# A minibinder for a Micromonospora Uma2 family endonuclease

The target was a Uma2 family endonuclease (restriction endonuclease fold) from Micromonospora.

Target sequence: MTPSPTLGHQDIASLLWLWLRAHAPEHLRATQAVGVALDAKNTRQPDVLLRRADVRADRSLLQPEDVVLAVEVVSPGTRRIDRFAKPAEYAAAGIPFYWRIEQDPVHVYAYRLSDRLSLGGERQYELVADSAELIALAEPFEIKLPVAELTG

Starting binder: DDERDRRREIRMLRRFIRAFRRALRRLRARAARSGDGEAGRRRRARDADFARDVRRRLARSQRLLARAL

Modelled complex:
Amino acid sequence: MTPSPTLGHQDIASLLWLWLRAHAPEHLRATQAVGVALDAKNTRQPDVLLRRADVRADRSLLQPEDVVLAVEVVSPGTRRIDRFAKPAEYAAAGIPFYWRIEQDPVHVYAYRLSDRLSLGGERQYELVADSAELIALAEPFEIKLPVAELTG
Amino acid sequence: DDERDRRREIRMLRRFIRAFRRALRRLRARAARSGDGEAGRRRRARDADFARDVRRRLARSQRLLARAL
């Protein structure tokens, strides 16, 4: 189906970009619509990301070491496997933080890269907070995000 | 239901426009408080870059709203 982009997904991603761009410390920058070369054959474009601010502005592709946080807004009807594949790829690439945002209602799940490998010897995320009301984190910077900011 | 989706889109775009305008107001107030030293110039440059991004998104939201109405 090729209808207009989902309004809920675009709403959340844009408002999150706005919030992160406004609140991130000067060494970090919220960005959208830029790909990350996870490895030689896999590139992903997170819905929102937080990157090092000193990356040159003319870059059209980021390396994983440039990315501090990857955010995915889950669309209604997203297959279960798609929910797990993206975070696994981000973790394997060493991206330190990952957020999953569910819709209807809007619910944020915030993860960090675990110190422990999976049973298969792979890097993995561990959940550090989740809420439909307020996300309070110390990393990647001091965050107190009212989830209502993502719905306007 | 196409009419319900259109109404939802209009509400979303109006929320965006309000949020972006609010962000621009905050950036203008912040610029008014910046000093003229090197640190103040860097903050103004950073804020100007942010404001340009917000203005682009605002203009896009306004165009999409006009099309949806």
């Amino acid at each position: 189906m090729t209808p207009s982009p989902t309004l809920g997904h675009q709403d959340i991603a844009s408002l999150l970009w706005l919030w992160l761009r406004a609140h991130a410390p000067e060494h970090l920058r919220a960005t959208q619509a830029v790909g990350v070369a996870l490895d030689a054959k896999n590139t992903r474009q997170p819905d929102v990301l937080l990157r090092r601010a000193d990356v040159r502005a003319d870059r059209s592709l980021l390396q994983p070491e440039d990315v501090v946080l990857a955010v995915e807004v889950v669309s209604p009807g997203t297959r279960r496997i798609d929910r797990f594949a993206k975070p696994a790829e981000y973790a394997a690439a060493g991206i330190p933080f990952y957020w999953r945002i569910e819709q209807d209602p809007v619910h944020v799940y915030a993860y960090r890269l675990s110190d422990r490998l999976s049973l298969g010897g792979e890097r993995q995320y561990e959940l550090v907070a989740d809420s439909a009301e307020l996300i309070a984190l110390a990393e990647p910077f001091e965050i107190k995000l009212p989830v209502a900011e993502l719905t306007g | 239901d196409d009419e319900r989706d259109r109404r939802r889109e209009i509400r979303m775009l109006r929320r965006f426009i309000r949020a972006f305008r609010r962000a621009l107001r905050r950036l203008r107030a912040r610029a008014a408080r910046s000093g003229d030293g090197e640190a103040g110039r860097r903050r103004r440059a950073r804020d100007a870059d942010f404001a340009r991004d917000v203005r682009r998104r605002l203009a896009r939201s306004q165009r999409l709203l006009a099309r949806a109405l």

Every structure here was computed, and every rise, fall or lack of change in binding is an estimate rather than a measurement.

## The second helix against target W17 and E26

The first step changed R to E at binder position 57, and predicted binding was far weaker than for the starting design, which remained the reference (the best design so far). R57 had rested against target W17 and hydrogen-bonded to target Q32. Glutamate kept only the W17 contact. The lost bond may explain the drop, and a negative charge is also a poorer partner than arginine for a tryptophan ring.

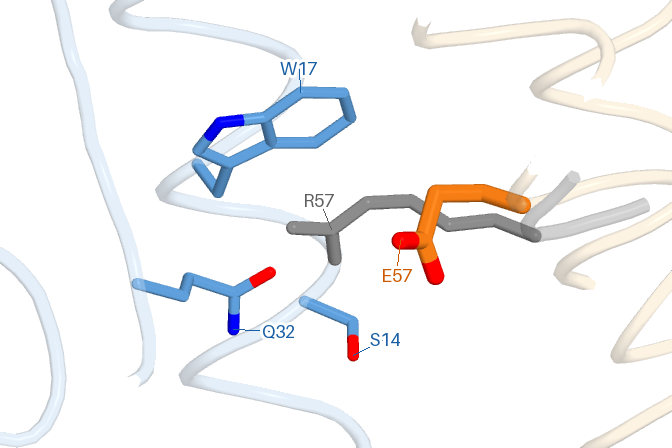
R to E at binder position 57, with the old side chain in gray, the new one in orange and target S14, W17 and Q32 in blue. Dashes in these pictures mark polar contacts in a single prediction; the description keeps to bonds found in a majority of the models.

With R to F at position 46, computed binding went down. The arginine had lain against target E26 and formed a salt bridge with it. Phenylalanine still touched E26 but offered no polar interaction, and binder A23 lost its contact with target L18. A nonpolar ring seemed a poor match for this charged patch.

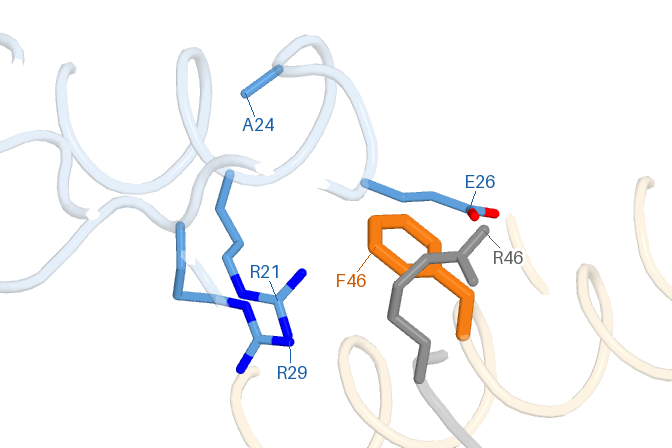
R to F at position 46, with target R21, E26 and R29.

## The first helix against target L7, D11 and L18

The edit M to I at position 12 scored below the reference. Both side chains touched target L7 and D11, so the contacts did not explain the difference. Flexible methionine may simply have fitted better than branched isoleucine.

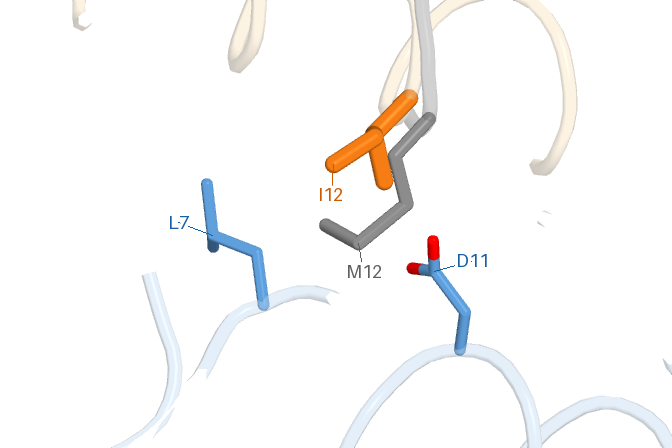
M to I at position 12, with target L7 and D11.

Predicted affinity was much lower after A to F at position 23. The alanine had sat against target L18, whereas the variant could not be placed on the target with confidence. There was probably too little room for a ring where a methyl group had been.

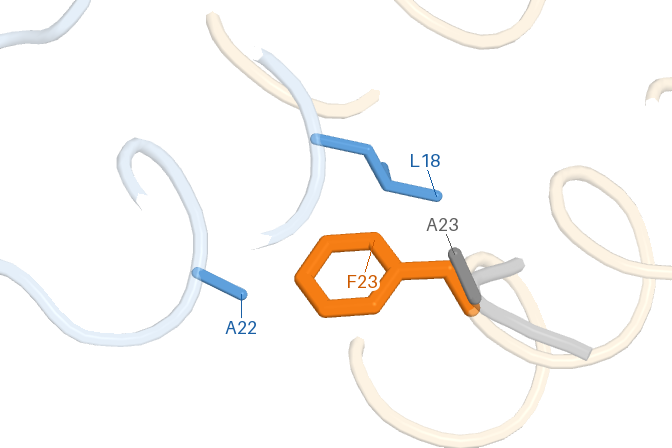
A to F at position 23, with target L18 and A22.

## The second helix around target W17 and R21

Changing D to Y at position 53 sent computed binding sharply down. The aspartate had touched target W17 and paired with target R21; tyrosine kept only the W17 contact, and the binder shifted. Binder M12 left target L7, and two more salt bridges broke, from binder R46 to target E26 and from binder D49 to target R21. New contacts, including one from binder R22 to target E149, did not compensate. The bulky ring may have forced the move.

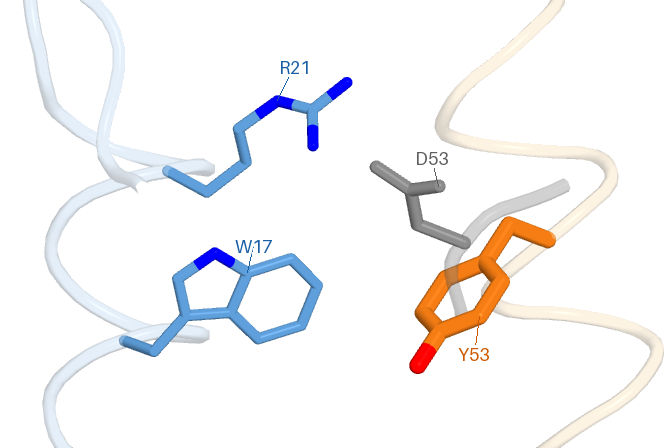
D to Y at position 53, with target W17 and R21.

The edit R to S at position 57 scored far below the reference, and the variant had no reliable placement on the target. Serine was presumably too short to replace arginine's contacts with target W17 and Q32.

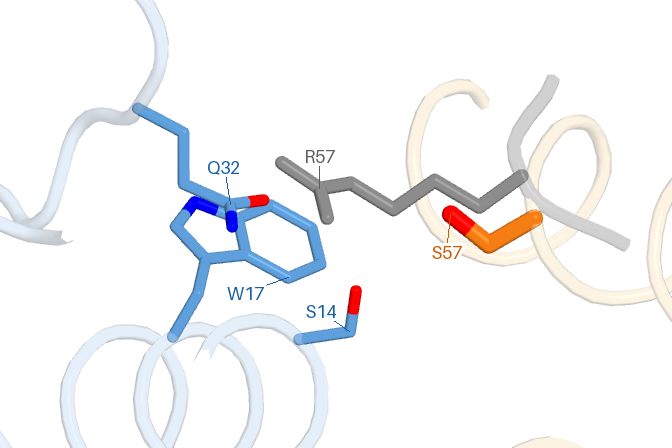
R to S at position 57, with target S14, W17 and Q32.

After F to R at position 50, predicted affinity was about the same, and the edit was not kept. Phenylalanine had nestled among target W17, L18, R21 and A22. Arginine touched only the last two and brought its positive charge close to R21, but it hydrogen-bonded to the target backbone at R21 and A24. Binder R26 and D53 also gained salt bridges, to target E149 and R29 respectively, and binder R30 bonded to the backbone of target A22. These polar gains may have offset the lost packing.

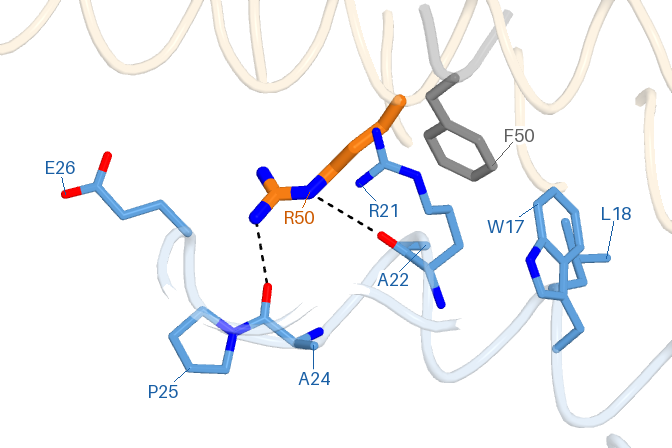
F to R at position 50, with target W17, L18, R21, A22 and A24.

## Both helices, at target L18, R29 and L7

Predicted binding became much weaker with R in place of F at position 20. The ring had lain against target L18, and the variant's position on the target was uncertain. A charge facing that leucine was the likely problem.

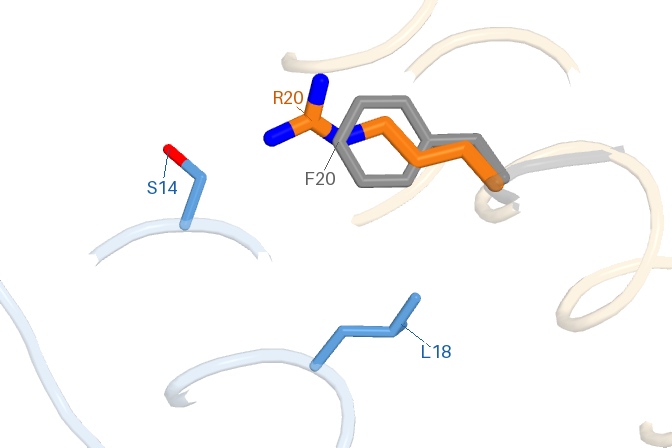
F to R at position 20, with the variant laid onto the earlier design's pose beside target S14 and L18.

The edit D to E at position 49 left computed binding essentially level and was not carried forward. Aspartate had formed salt bridges with target R21 and R29, while the longer glutamate paired only with R29. One of the two bridges was apparently enough.

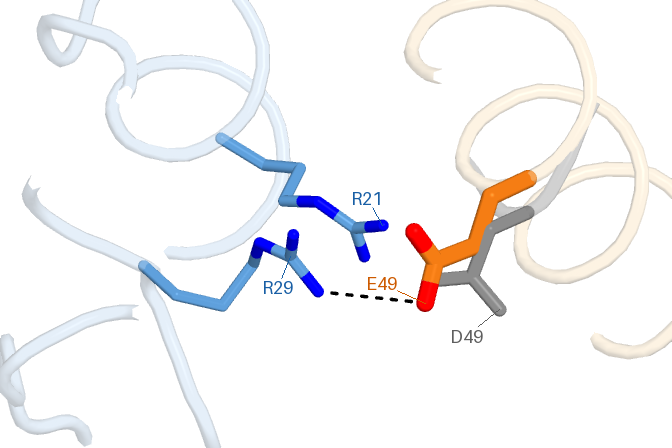
D to E at position 49, with target R21 and R29.

For M to Y at position 12, predicted affinity was lower. Methionine had packed against target L7 and D11, but tyrosine only grazed those residues and G8. Binder R15 also lost its salt bridge to target D11. As with isoleucine, a less flexible side chain seemed to fit this spot poorly.

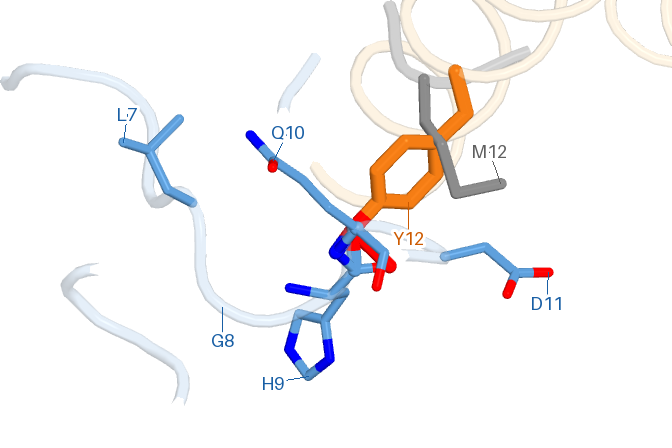
M to Y at position 12, with target L7, G8 and D11.

## The charged patch of target R21, E26 and R29

With R to N at position 46, computed binding went up, and this variant became the reference. The side chain gave up its salt bridge to target E26 and instead hydrogen-bonded to target R21 and R29. A neutral amide can accept bonds from arginines, and removing a positive charge near them may also have helped. The gain came even though binder D53 lost its salt bridge to target R21.

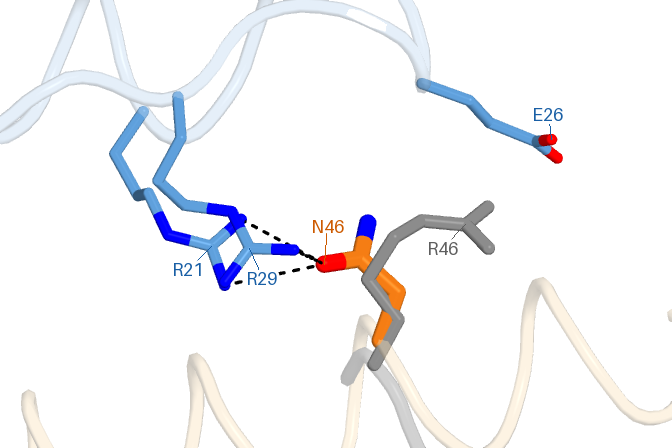
R to N at position 46, with target R21, E26 and R29.

The next step, N to L at position 46, scored below the new reference. Leucine is similar in size to asparagine, but it could not hydrogen-bond to target R21 and R29 and merely leaned on target E26. The bridge from binder D53 to target R21 returned without making up the loss. Together with the phenylalanine result, this suggested that the position needed a polar group.

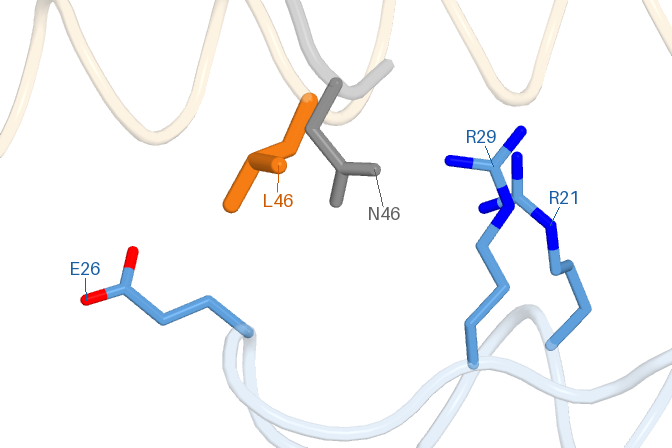
N to L at position 46, with target R21, E26 and R29.

## The first helix along target L15 and L18

Changing F to M at position 20 made no appreciable difference to predicted binding, so phenylalanine stayed. Methionine only brushed target L18, and binder F16 lost its contact with target D11. Set beside the arginine result, this suggested that nonpolar character mattered more here than the ring itself.

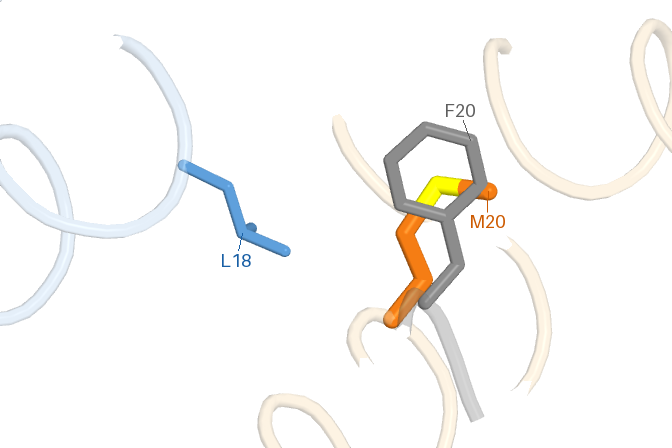
F to M at position 20, with target L18.

Predicted binding was stronger after F to L at position 16, and the edit joined N46 in the reference. Phenylalanine had touched target D11, S14 and L15, while leucine touched only L15. The shorter reach did not by itself explain the gain. Leucine may have kept the useful nonpolar contact while crowding the polar neighbors less.

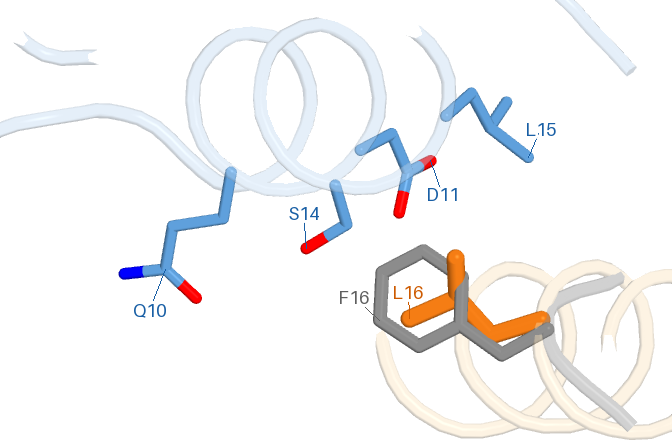
F to L at position 16, with target D11, S14 and L15.

## The patch around target W17, Q32 and L18

The edit R to I at position 57 made predicted affinity far lower. Isoleucine still lay against target W17 but could not hydrogen-bond to target Q32, and binder M12 traded its contact with target D11 for one with G8. Nonpolar contact with the tryptophan did not appear sufficient.

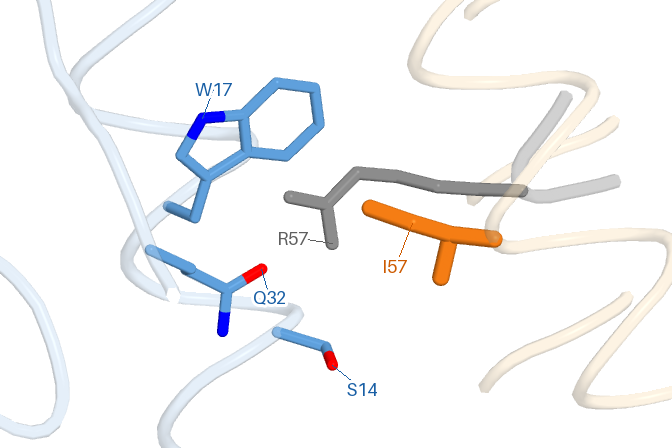
R to I at position 57, with target S14, W17 and Q32.

Computed binding also went down with R to Y at position 57. Tyrosine kept the contact with target W17 but made no bond to Q32, and a salt bridge between binder R42 and target E26 was lost. The drop was smaller than with isoleucine, perhaps because a ring better mimics arginine's flat end against tryptophan.

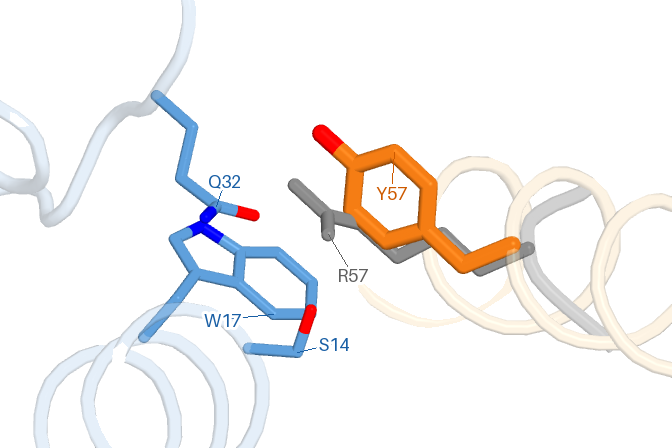
R to Y at position 57, with target S14, W17 and Q32.

When R to S at position 57 was tried again, now alongside L16 and N46, it scored below the reference, though by less than before. Serine made no consistent contact with the target, and binder D49 lost its bridge to target R21. No replacement at this position had reproduced arginine's pairing of W17 contact with a bond to Q32.

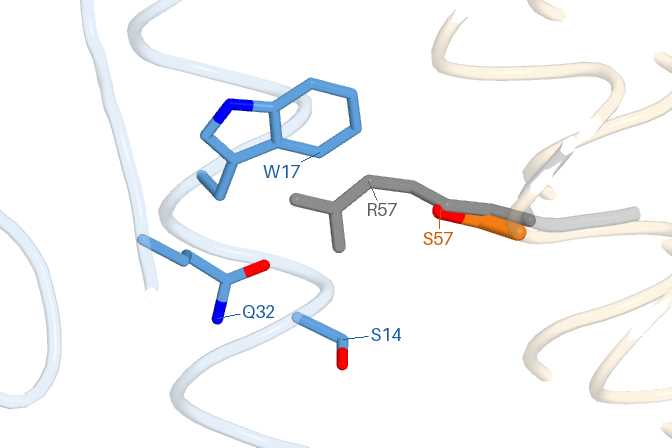
R to S at position 57, with target S14, W17 and Q32.

With A to V at position 23, predicted affinity held roughly steady, and alanine was retained. Both residues touched target L18. The site seemed to have room for a small increase in size, though not for phenylalanine.

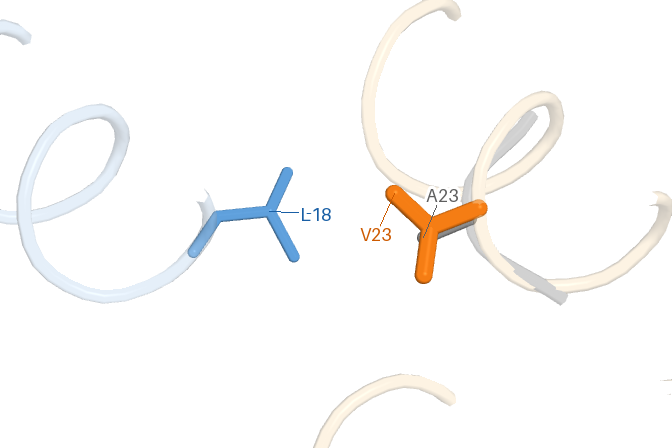
A to V at position 23, with target L18.

## The resulting interface

The best design carried two edits, R to N at position 46 and F to L at position 16. Its predicted binding was far stronger than that of the start, and its interface was modelled with confidence.

Final binder: DDERDRRREIRMLRRLIRAFRRALRRLRARAARSGDGEAGRRRRANDADFARDVRRRLARSQRLLARAL

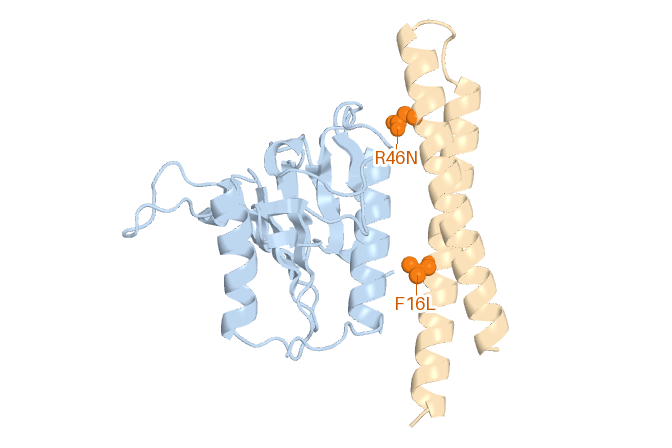
The whole final complex, with the target in pale blue, the binder in pale orange and the side chains that differ from the start as orange spheres.

## What the predictions favored

On the binder's first helix, the predictions favored nonpolar side chains of the appropriate size: methionine at 12 against target L7 and D11, leucine at 16 against target L15, and phenylalanine or methionine at 20 with alanine or valine at 23, both facing target L18.

On the second helix, they favored arginine at 57, spanning target W17 and Q32, and asparagine at 46, bonding to target R21 and R29. Either acidic residue served at 49, and aspartate was preferred to tyrosine at 53. Phenylalanine at 50 filled the space among target W17, L18, R21 and A22, although arginine did about as well through different contacts.

The choices to avoid, by these predictions, were any tested replacement of binder R57, isoleucine or tyrosine at 12, arginine at 20, bulky rings at 23 or 53, and nonpolar side chains at 46.